# Mutating a minibinder against the proofreading thioesterase EntH

Target, proofreading thioesterase EntH: MPRSYLDDVRRPGQTVNPLFAFLGVKPVALERERAVLELPFRPEFVQGGGVMAGGLLAALADEAMAHVVLANLEPGRRTATVEMSVRYFRPVLEGALTATAELVHAGRRIVSVEAQVRDAAGRLAAKASGSFFILEPKAP

Starting binder: MTQMDRVAIRAFELLQEQYGDEFDNAEGNEVFEVEVEVDGDLFLAVFEVDKDGTITLTVSLLN

All structures and effects on binding described here are a prediction model's estimates, not measurements.

## 1. Asp5Gln

What happens when Asp5, in the starting binder's first helix, becomes glutamine?

Result: The mutation is predicted to impair binding. Asp5 rests against the target's Ala59, Asp62 and Glu63, so a neutral amide might be expected to relieve repulsion between the acids. Yet the variant cannot be placed reliably on the target, and the contacts do not explain why. The starting design remains the running best.

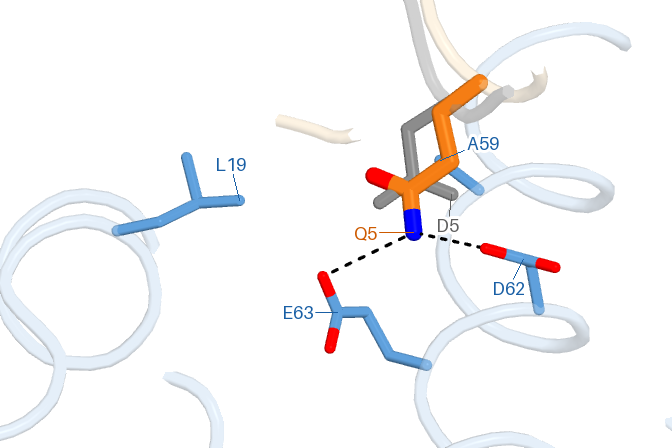
Asp5Gln, with the old side chain in gray, the new one in orange, and target residues Leu19, Ala59, Asp62 and Glu63 in blue. In every panel, a dashed line is a polar contact in that particular model; the text goes by what most predictions agree on, which may be fewer bonds.

## 2. Thr2Val

How does the binder respond to Thr2Val in its opening loop?

Result: Predicted binding is impaired. Thr2 forms a hydrogen bond with the target's Asp62, while the valine variant has no dependable bound structure. Valine has threonine's shape with a methyl in place of the hydroxyl, so the loss of that polar group is a plausible cause.

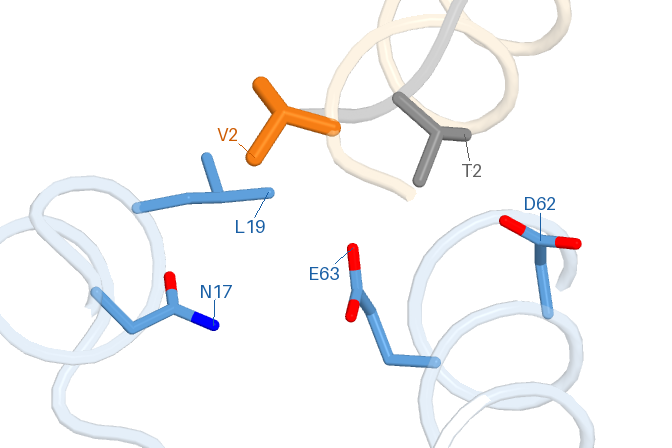
Thr2Val beside the target's Asn17, Leu19, Asp62 and Glu63.

## 3. Ile55His and Leu57Tyr

What follows from making Ile55His and Leu57Tyr together in the binder's third strand?

Result: The pair is predicted to impair binding. Binder Ile55 and Leu57 make backbone hydrogen bonds with the target's Tyr88 and Val86, respectively, and Ile55 also leans on Tyr88. The variant's placement is uncertain. More polar rings may disturb this strand pairing, though neither mutation can be blamed individually.

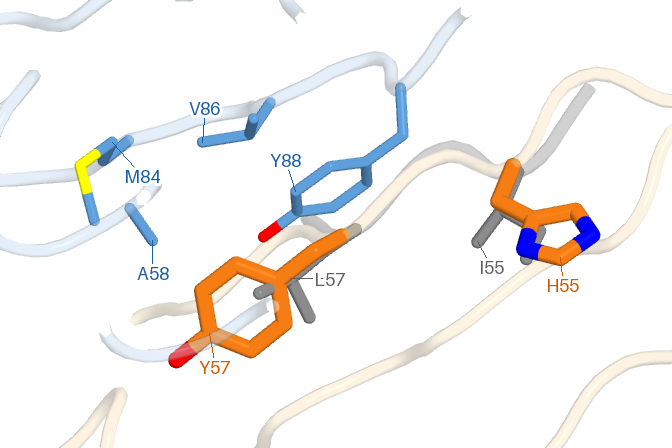
Ile55His and Leu57Tyr with the target's Ala58, Met84, Val86 and Tyr88.

## 4. Asp5His

How does histidine fare in place of Asp5 in the binder's first helix?

Result: Asp5His impairs binding in the model. Where aspartate lies against the target's Ala59, Asp62 and Glu63, histidine yields no trustworthy complex. Its ring may be awkward to fit here, and removing the negative charge again brings no net benefit.

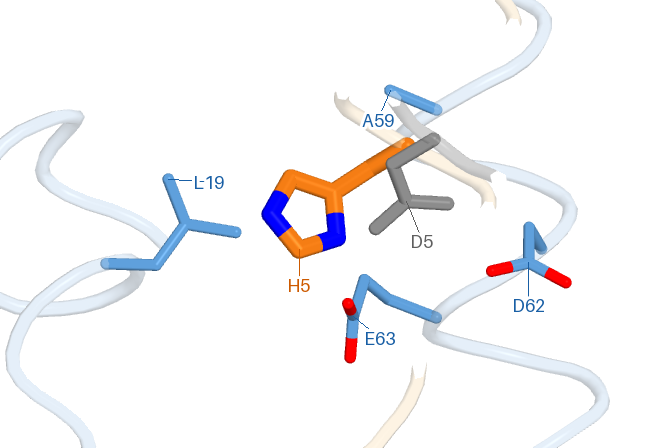
Asp5His near the target's Leu19, Ala59, Asp62 and Glu63.

## 5. Met4Ser

What is the effect of Met4Ser, near the start of the same helix?

Result: The model predicts severely impaired binding. Met4 reaches both Asp62 on a target helix and Thr81, Glu83 and Met84 on a target strand. With serine, no clear binding arrangement emerges. A short polar side chain probably cannot fill the space that the long, flexible methionine spans.

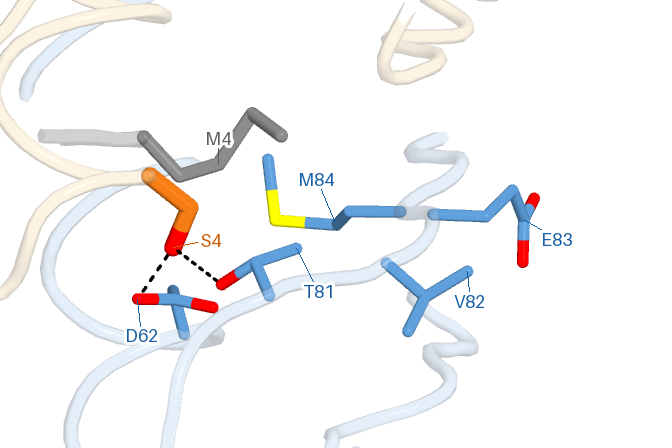
Met4Ser with the target's Asp62, Thr81, Val82, Glu83 and Met84.

## 6. Phe12Met

Farther along the binder's helix, what does Phe12Met do?

Result: It is predicted to impair binding greatly. Phe12 covers the target's Gly54 and Gly55 and meets Tyr88, whereas the methionine variant cannot be docked with confidence. Glycines leave the backbone exposed, and a flat ring likely covers that surface better than a flexible chain does.

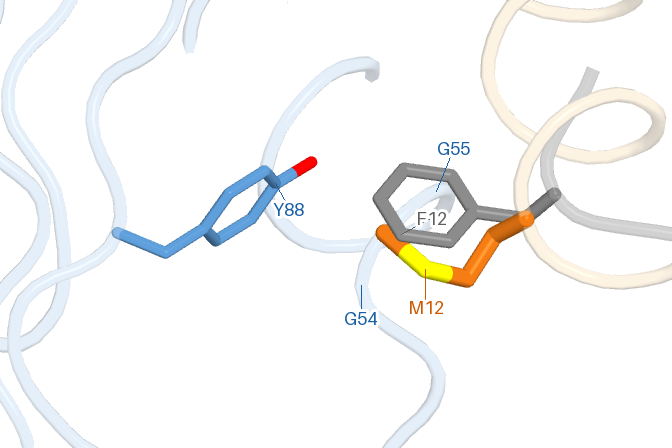
Phe12Met beside the target's Gly54, Gly55 and Tyr88.

## 7. Val59Ile and Ser60Lys

How do Val59Ile and Ser60Lys, neighbors in the binder's third strand, affect the design?

Result: Together they are predicted to improve binding, and this variant becomes the running best. Ile59 keeps valine's backbone hydrogen bond with the target's Met84. Ser60 has no consistent partner, but Lys60 lies along the target's Glu83, where its length and positive charge may both help. The gain comes despite a lost hydrogen bond from binder Thr58 to target Ser85, and it cannot be assigned to either mutation alone.

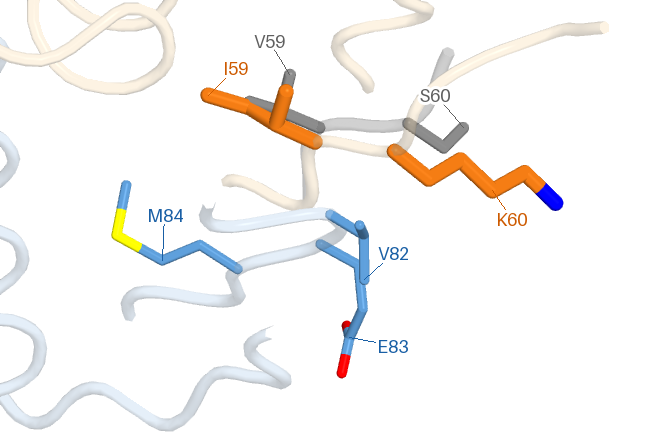
Val59Ile and Ser60Lys alongside the target's Val82, Glu83 and Met84.

## 8. Thr2Ser and Asp5Gln

With Ile59 and Lys60 carried forward, what comes of adding Thr2Ser and Asp5Gln to the binder?

Result: This combination impairs predicted binding. Ser2 retains the hydrogen bond to the target's Asp62 but lacks the backbone hydrogen bond that Thr2 makes with Glu63 in the running best. Gln5 adds hydrogen bonds to both acids, and binder Thr58 regains its bond to target Ser85, while binder Met4 loses touch with Asp62. New hydrogen bonds evidently do not guarantee a better design.

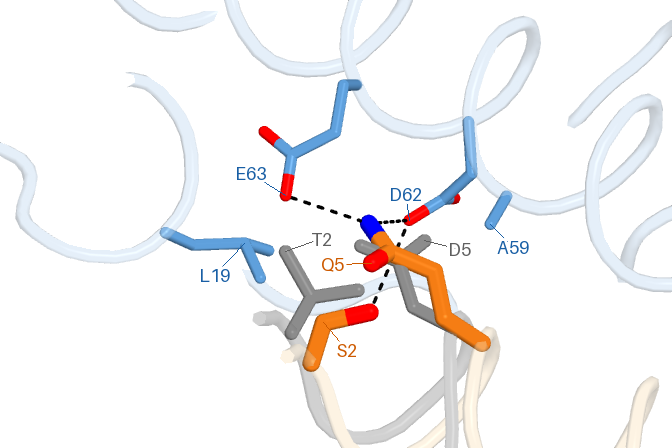
Thr2Ser and Asp5Gln with the target's Leu19, Ala59, Asp62 and Glu63.

## 9. Ala8Ile

What does Ala8Ile, in the binder's first helix, change?

Result: Binding is predicted to improve, so Ile8 joins the running best. Alanine only grazes the target's Gly55, Ala58 and Met84, whereas isoleucine sits firmly against them and against Ala59. The larger hydrophobic side chain probably fills a gap between the target's helix and strand.

Elsewhere, binder Leu61 gains contact with target Val82. Binder Thr2 loses its hydrogen bond to target Asp62, and Met4 and Asp5 ease away from the target's Glu83 and Ala59, respectively.

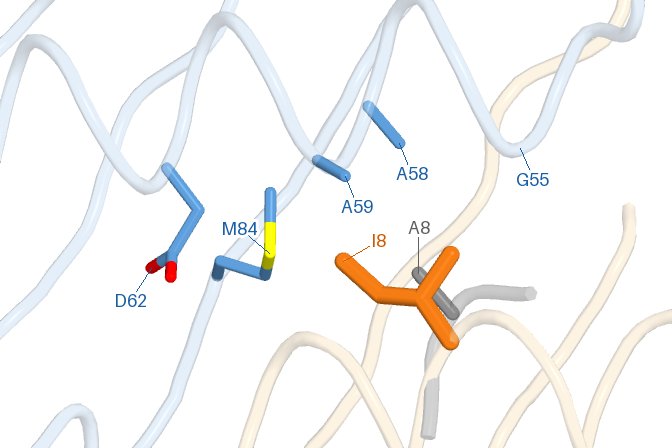
Ala8Ile among the target's Gly55, Ala58, Ala59, Asp62 and Met84.

## 10. Thr2Ile and Ile8Val

How does the binder fare with Thr2Ile in the loop and Ile8Val in the helix?

Result: Modelled binding is sharply impaired. Val8 still meets the target's Gly55 and Ala58 but falls short of Ala59 and Met84. Ile2 merely brushes target Glu63, where Thr2 also brushes Asp62. Binder Met1 and Leu61 stop packing against target Leu19 and Val82, although some earlier contacts return, including binder Phe12 with target Tyr88. A reopened gap at position 8 is a plausible cause, but Ile2 may contribute too.

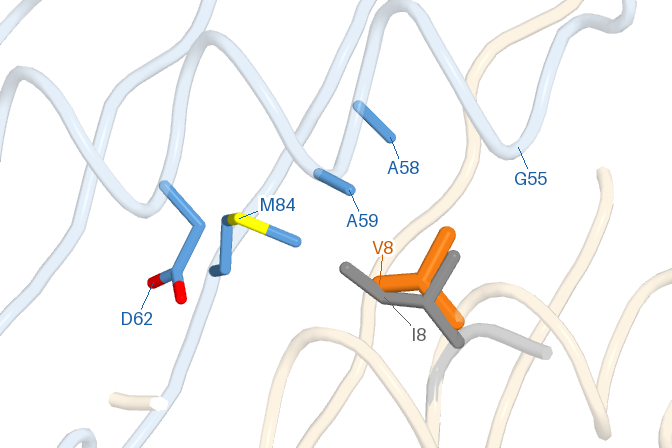
Ile8Val with the target's Gly55, Ala58, Ala59, Asp62 and Met84.

## 11. Asp5Arg

What happens when Asp5Arg reverses a charge on the binder's helix?

Result: The reversal is predicted to impair binding heavily. Asp5 sits close to the target's Asp62 and Glu63, but arginine forms no salt bridge with them and lies against Leu19 and Ala59. Binder Met1 loses its contact with Leu19, perhaps displaced by the arginine, and binder Leu61 no longer packs against target Val82. Opposite charges do not necessarily pair just because they are near each other.

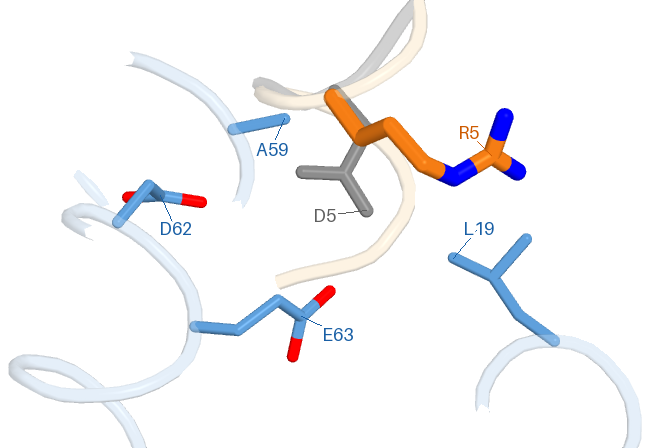
Asp5Arg beside the target's Leu19, Ala59, Asp62 and Glu63.

## 12. Thr2Ser

What does the binder loop mutation Thr2Ser do on its own?

Result: Predicted binding is essentially unchanged, and the running best keeps Thr2. Both residues carry a hydroxyl and only skim the target's Asp62 and Glu63, so threonine's methyl seems dispensable here. Packing between binder Leu61 and target Val82 is lost at no evident cost.

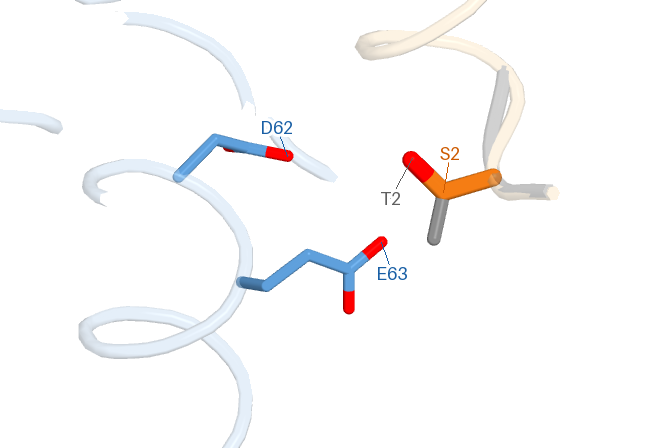
Thr2Ser near the target's Asp62 and Glu63.

## 13. Asp5Leu and Phe43Ile

What is the outcome of combining Asp5Leu in the binder's helix with Phe43Ile in its second strand?

Result: These mutations are expected to impair binding. Leu5 keeps aspartate's contact with the target's Glu63 and adds Ala59, while Ile43 gives up phenylalanine's faint touch on target Thr81. Binder Met1 and Ile8 lose their hold on target Leu19 and Ala59, respectively. Along the third strand, binder Leu62 takes over from Leu61 in packing against target Val82 and bonds to its backbone, and binder Thr58 bonds to target Ser85. Either mutation could drive this rearrangement.

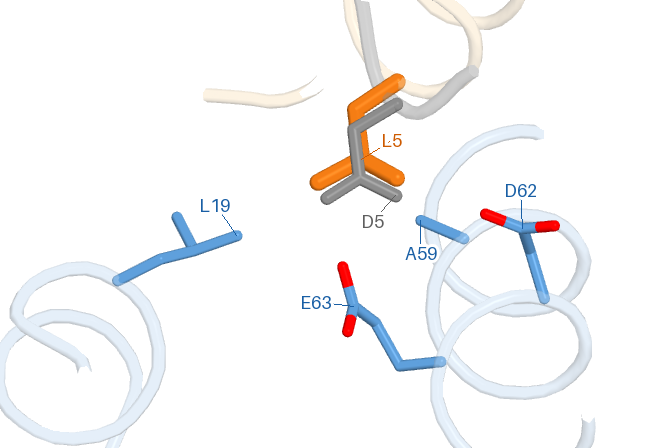
Asp5Leu with the target's Leu19, Ala59, Asp62 and Glu63.

## 14. Ile59Trp

How does the binder's third strand respond to Ile59Trp?

Result: Tryptophan strongly impairs predicted binding. Ile59 both rests on the target's Met84 and pairs with its backbone, but the variant has no reliable position on the target. Since valine and isoleucine are both accommodated, the indole ring is probably too bulky for the strands to stay paired.

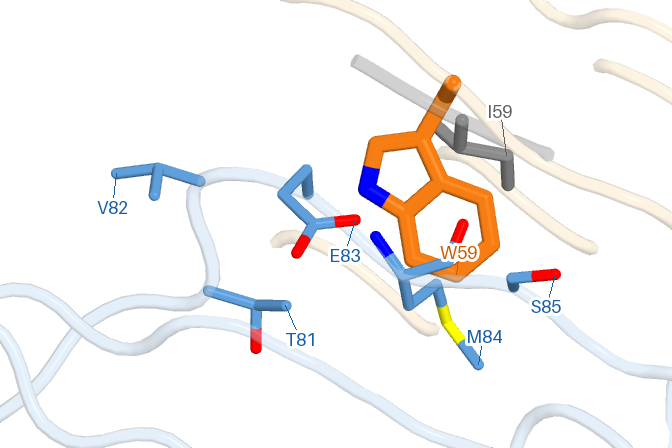
Ile59Trp, laid onto the earlier design's pose, with target residues Thr81 through Ser85.

## 15. Leu61Lys

Near the end of that binder strand, what follows from Leu61Lys?

Result: The prediction is that binding is impaired. Lysine, like leucine, touches the target's Val82 and forms a backbone hydrogen bond with it, so the contacts leave the difference unexplained. A charged side chain may simply be a poorer neighbor for the nonpolar valine.

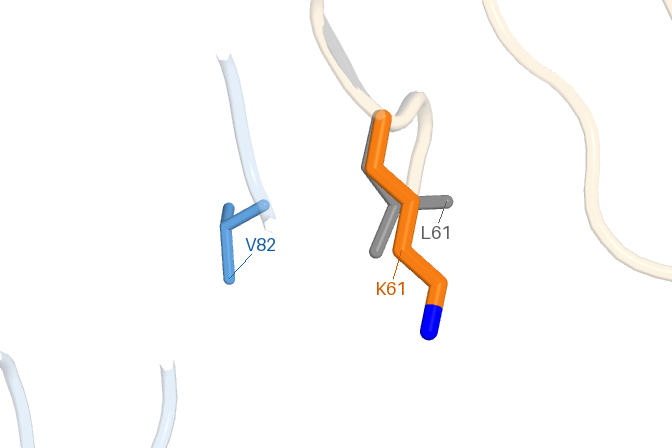
Leu61Lys next to the target's Val82.

## 16. Phe12His and Thr58Ile

What do Phe12His in the binder's helix and Thr58Ile in its third strand do together?

Result: They are predicted to impair binding by a wide margin. His12 keeps phenylalanine's contact with the target's Gly55 but loses Gly54. Binder Ile58, like the threonine, hardly reaches target Met84 and Ser85. Binder Ile8 also parts from target Ala59, while binder Thr2 regains its hydrogen bond to target Asp62. The smaller, more polar ring may cover the glycines poorly, though this variant does not isolate it.

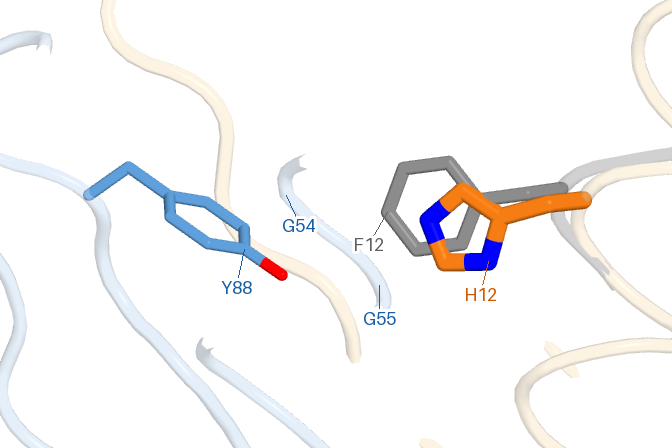
Phe12His with the target's Gly54, Gly55 and Tyr88.

## 17. Met4Ser and Ile59Arg

How does the binder fare with Met4Ser in the helix and Ile59Arg in the third strand?

Result: Computed binding is greatly impaired. In the running best, Met4 and Ile59 both press on the target's Met84, and Met4 also reaches Asp62 and Thr81. The variant gives no convincing complex. Met4Ser is damaging by itself in variant 5, so arginine's share is unknown, although a long charged side chain seems ill suited to this nonpolar spot.

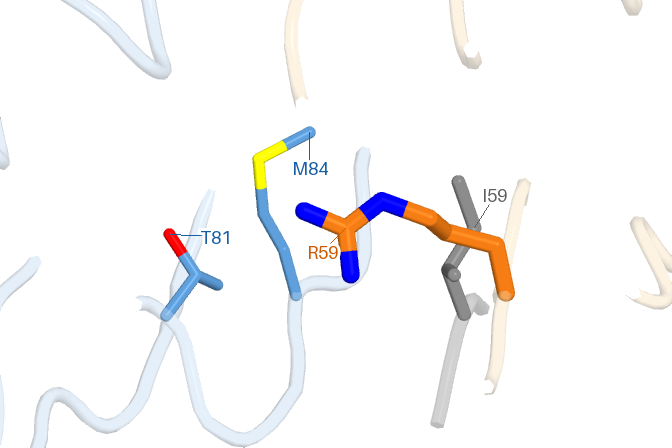
Ile59Arg near the target's Thr81 and Met84.

## 18. Thr2Ser and Ile9Phe

What happens when Thr2Ser in the binder's loop accompanies Ile9Phe in its helix?

Result: The pair is predicted to improve binding, and both mutations enter the running best. Ile9 has no lasting target contact in the preceding best design, whereas Phe9 lies against the target's Gly55 and Ala59. Ser2, like threonine, only skims target Asp62 and Glu63. Because Thr2Ser alone is neutral in variant 12, the gain probably comes from the ring covering these small residues on the target's helix.

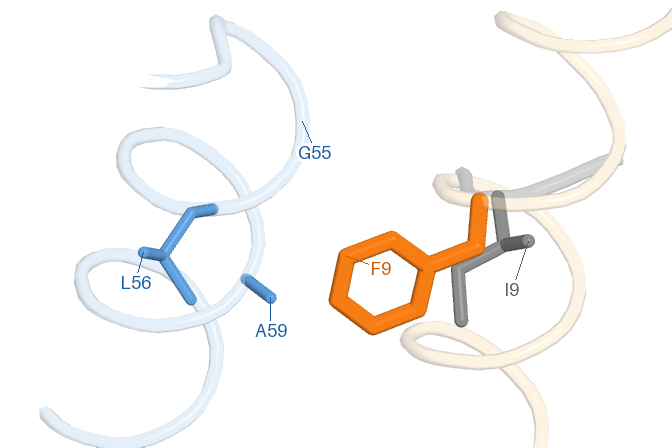
Ile9Phe beside the target's Gly55, Leu56 and Ala59.

## What EntH wants from a binder

Variant 18 is the best design overall. It carries Thr2Ser, Ala8Ile, Ile9Phe, Val59Ile and Ser60Lys, which together are predicted to improve binding greatly over the start.

Final binder: MSQMDRVIFRAFELLQEQYGDEFDNAEGNEVFEVEVEVDGDLFLAVFEVDKDGTITLTIKLLN

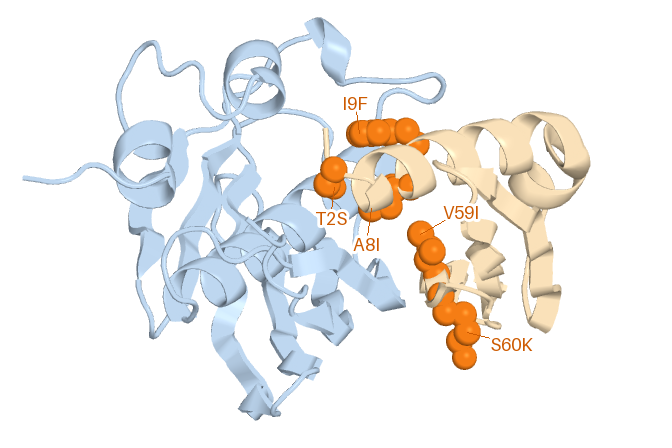
The final complex, with the target in pale blue, the binder in pale orange and the side chains that differ from the start as orange spheres.

The predictions favor a binder helix with a substantial hydrophobic face. Methionine at position 4 and isoleucine at 8 bridge the target's helix and its strand around Met84. Phenylalanines at 9 and 12 cover the surface formed by the target's Gly54, Gly55 and Ala59. Just before the helix, binder Met1 rests on target Leu19.

They also favor a binder strand whose positions 55, 57, 59 and 61 pair through the backbone with the target's Tyr88, Val86, Met84 and Val82. Aliphatic side chains such as isoleucine and leucine suit these positions. Complementary charges accompany the pairing, with binder Lys60 beside target Glu83 and binder Asp50 in a salt bridge with target Arg87, although neither is tested alone.

The predictions argue against smaller or more polar replacements for the binder's Met4, Ile8 and Phe12, and against rings or charges at the paired strand positions, though some of that evidence comes from double mutations. Position 2 does best with serine or threonine. Position 5 is best left as aspartate despite the target's nearby acids, since every variant that replaces it is predicted to impair binding.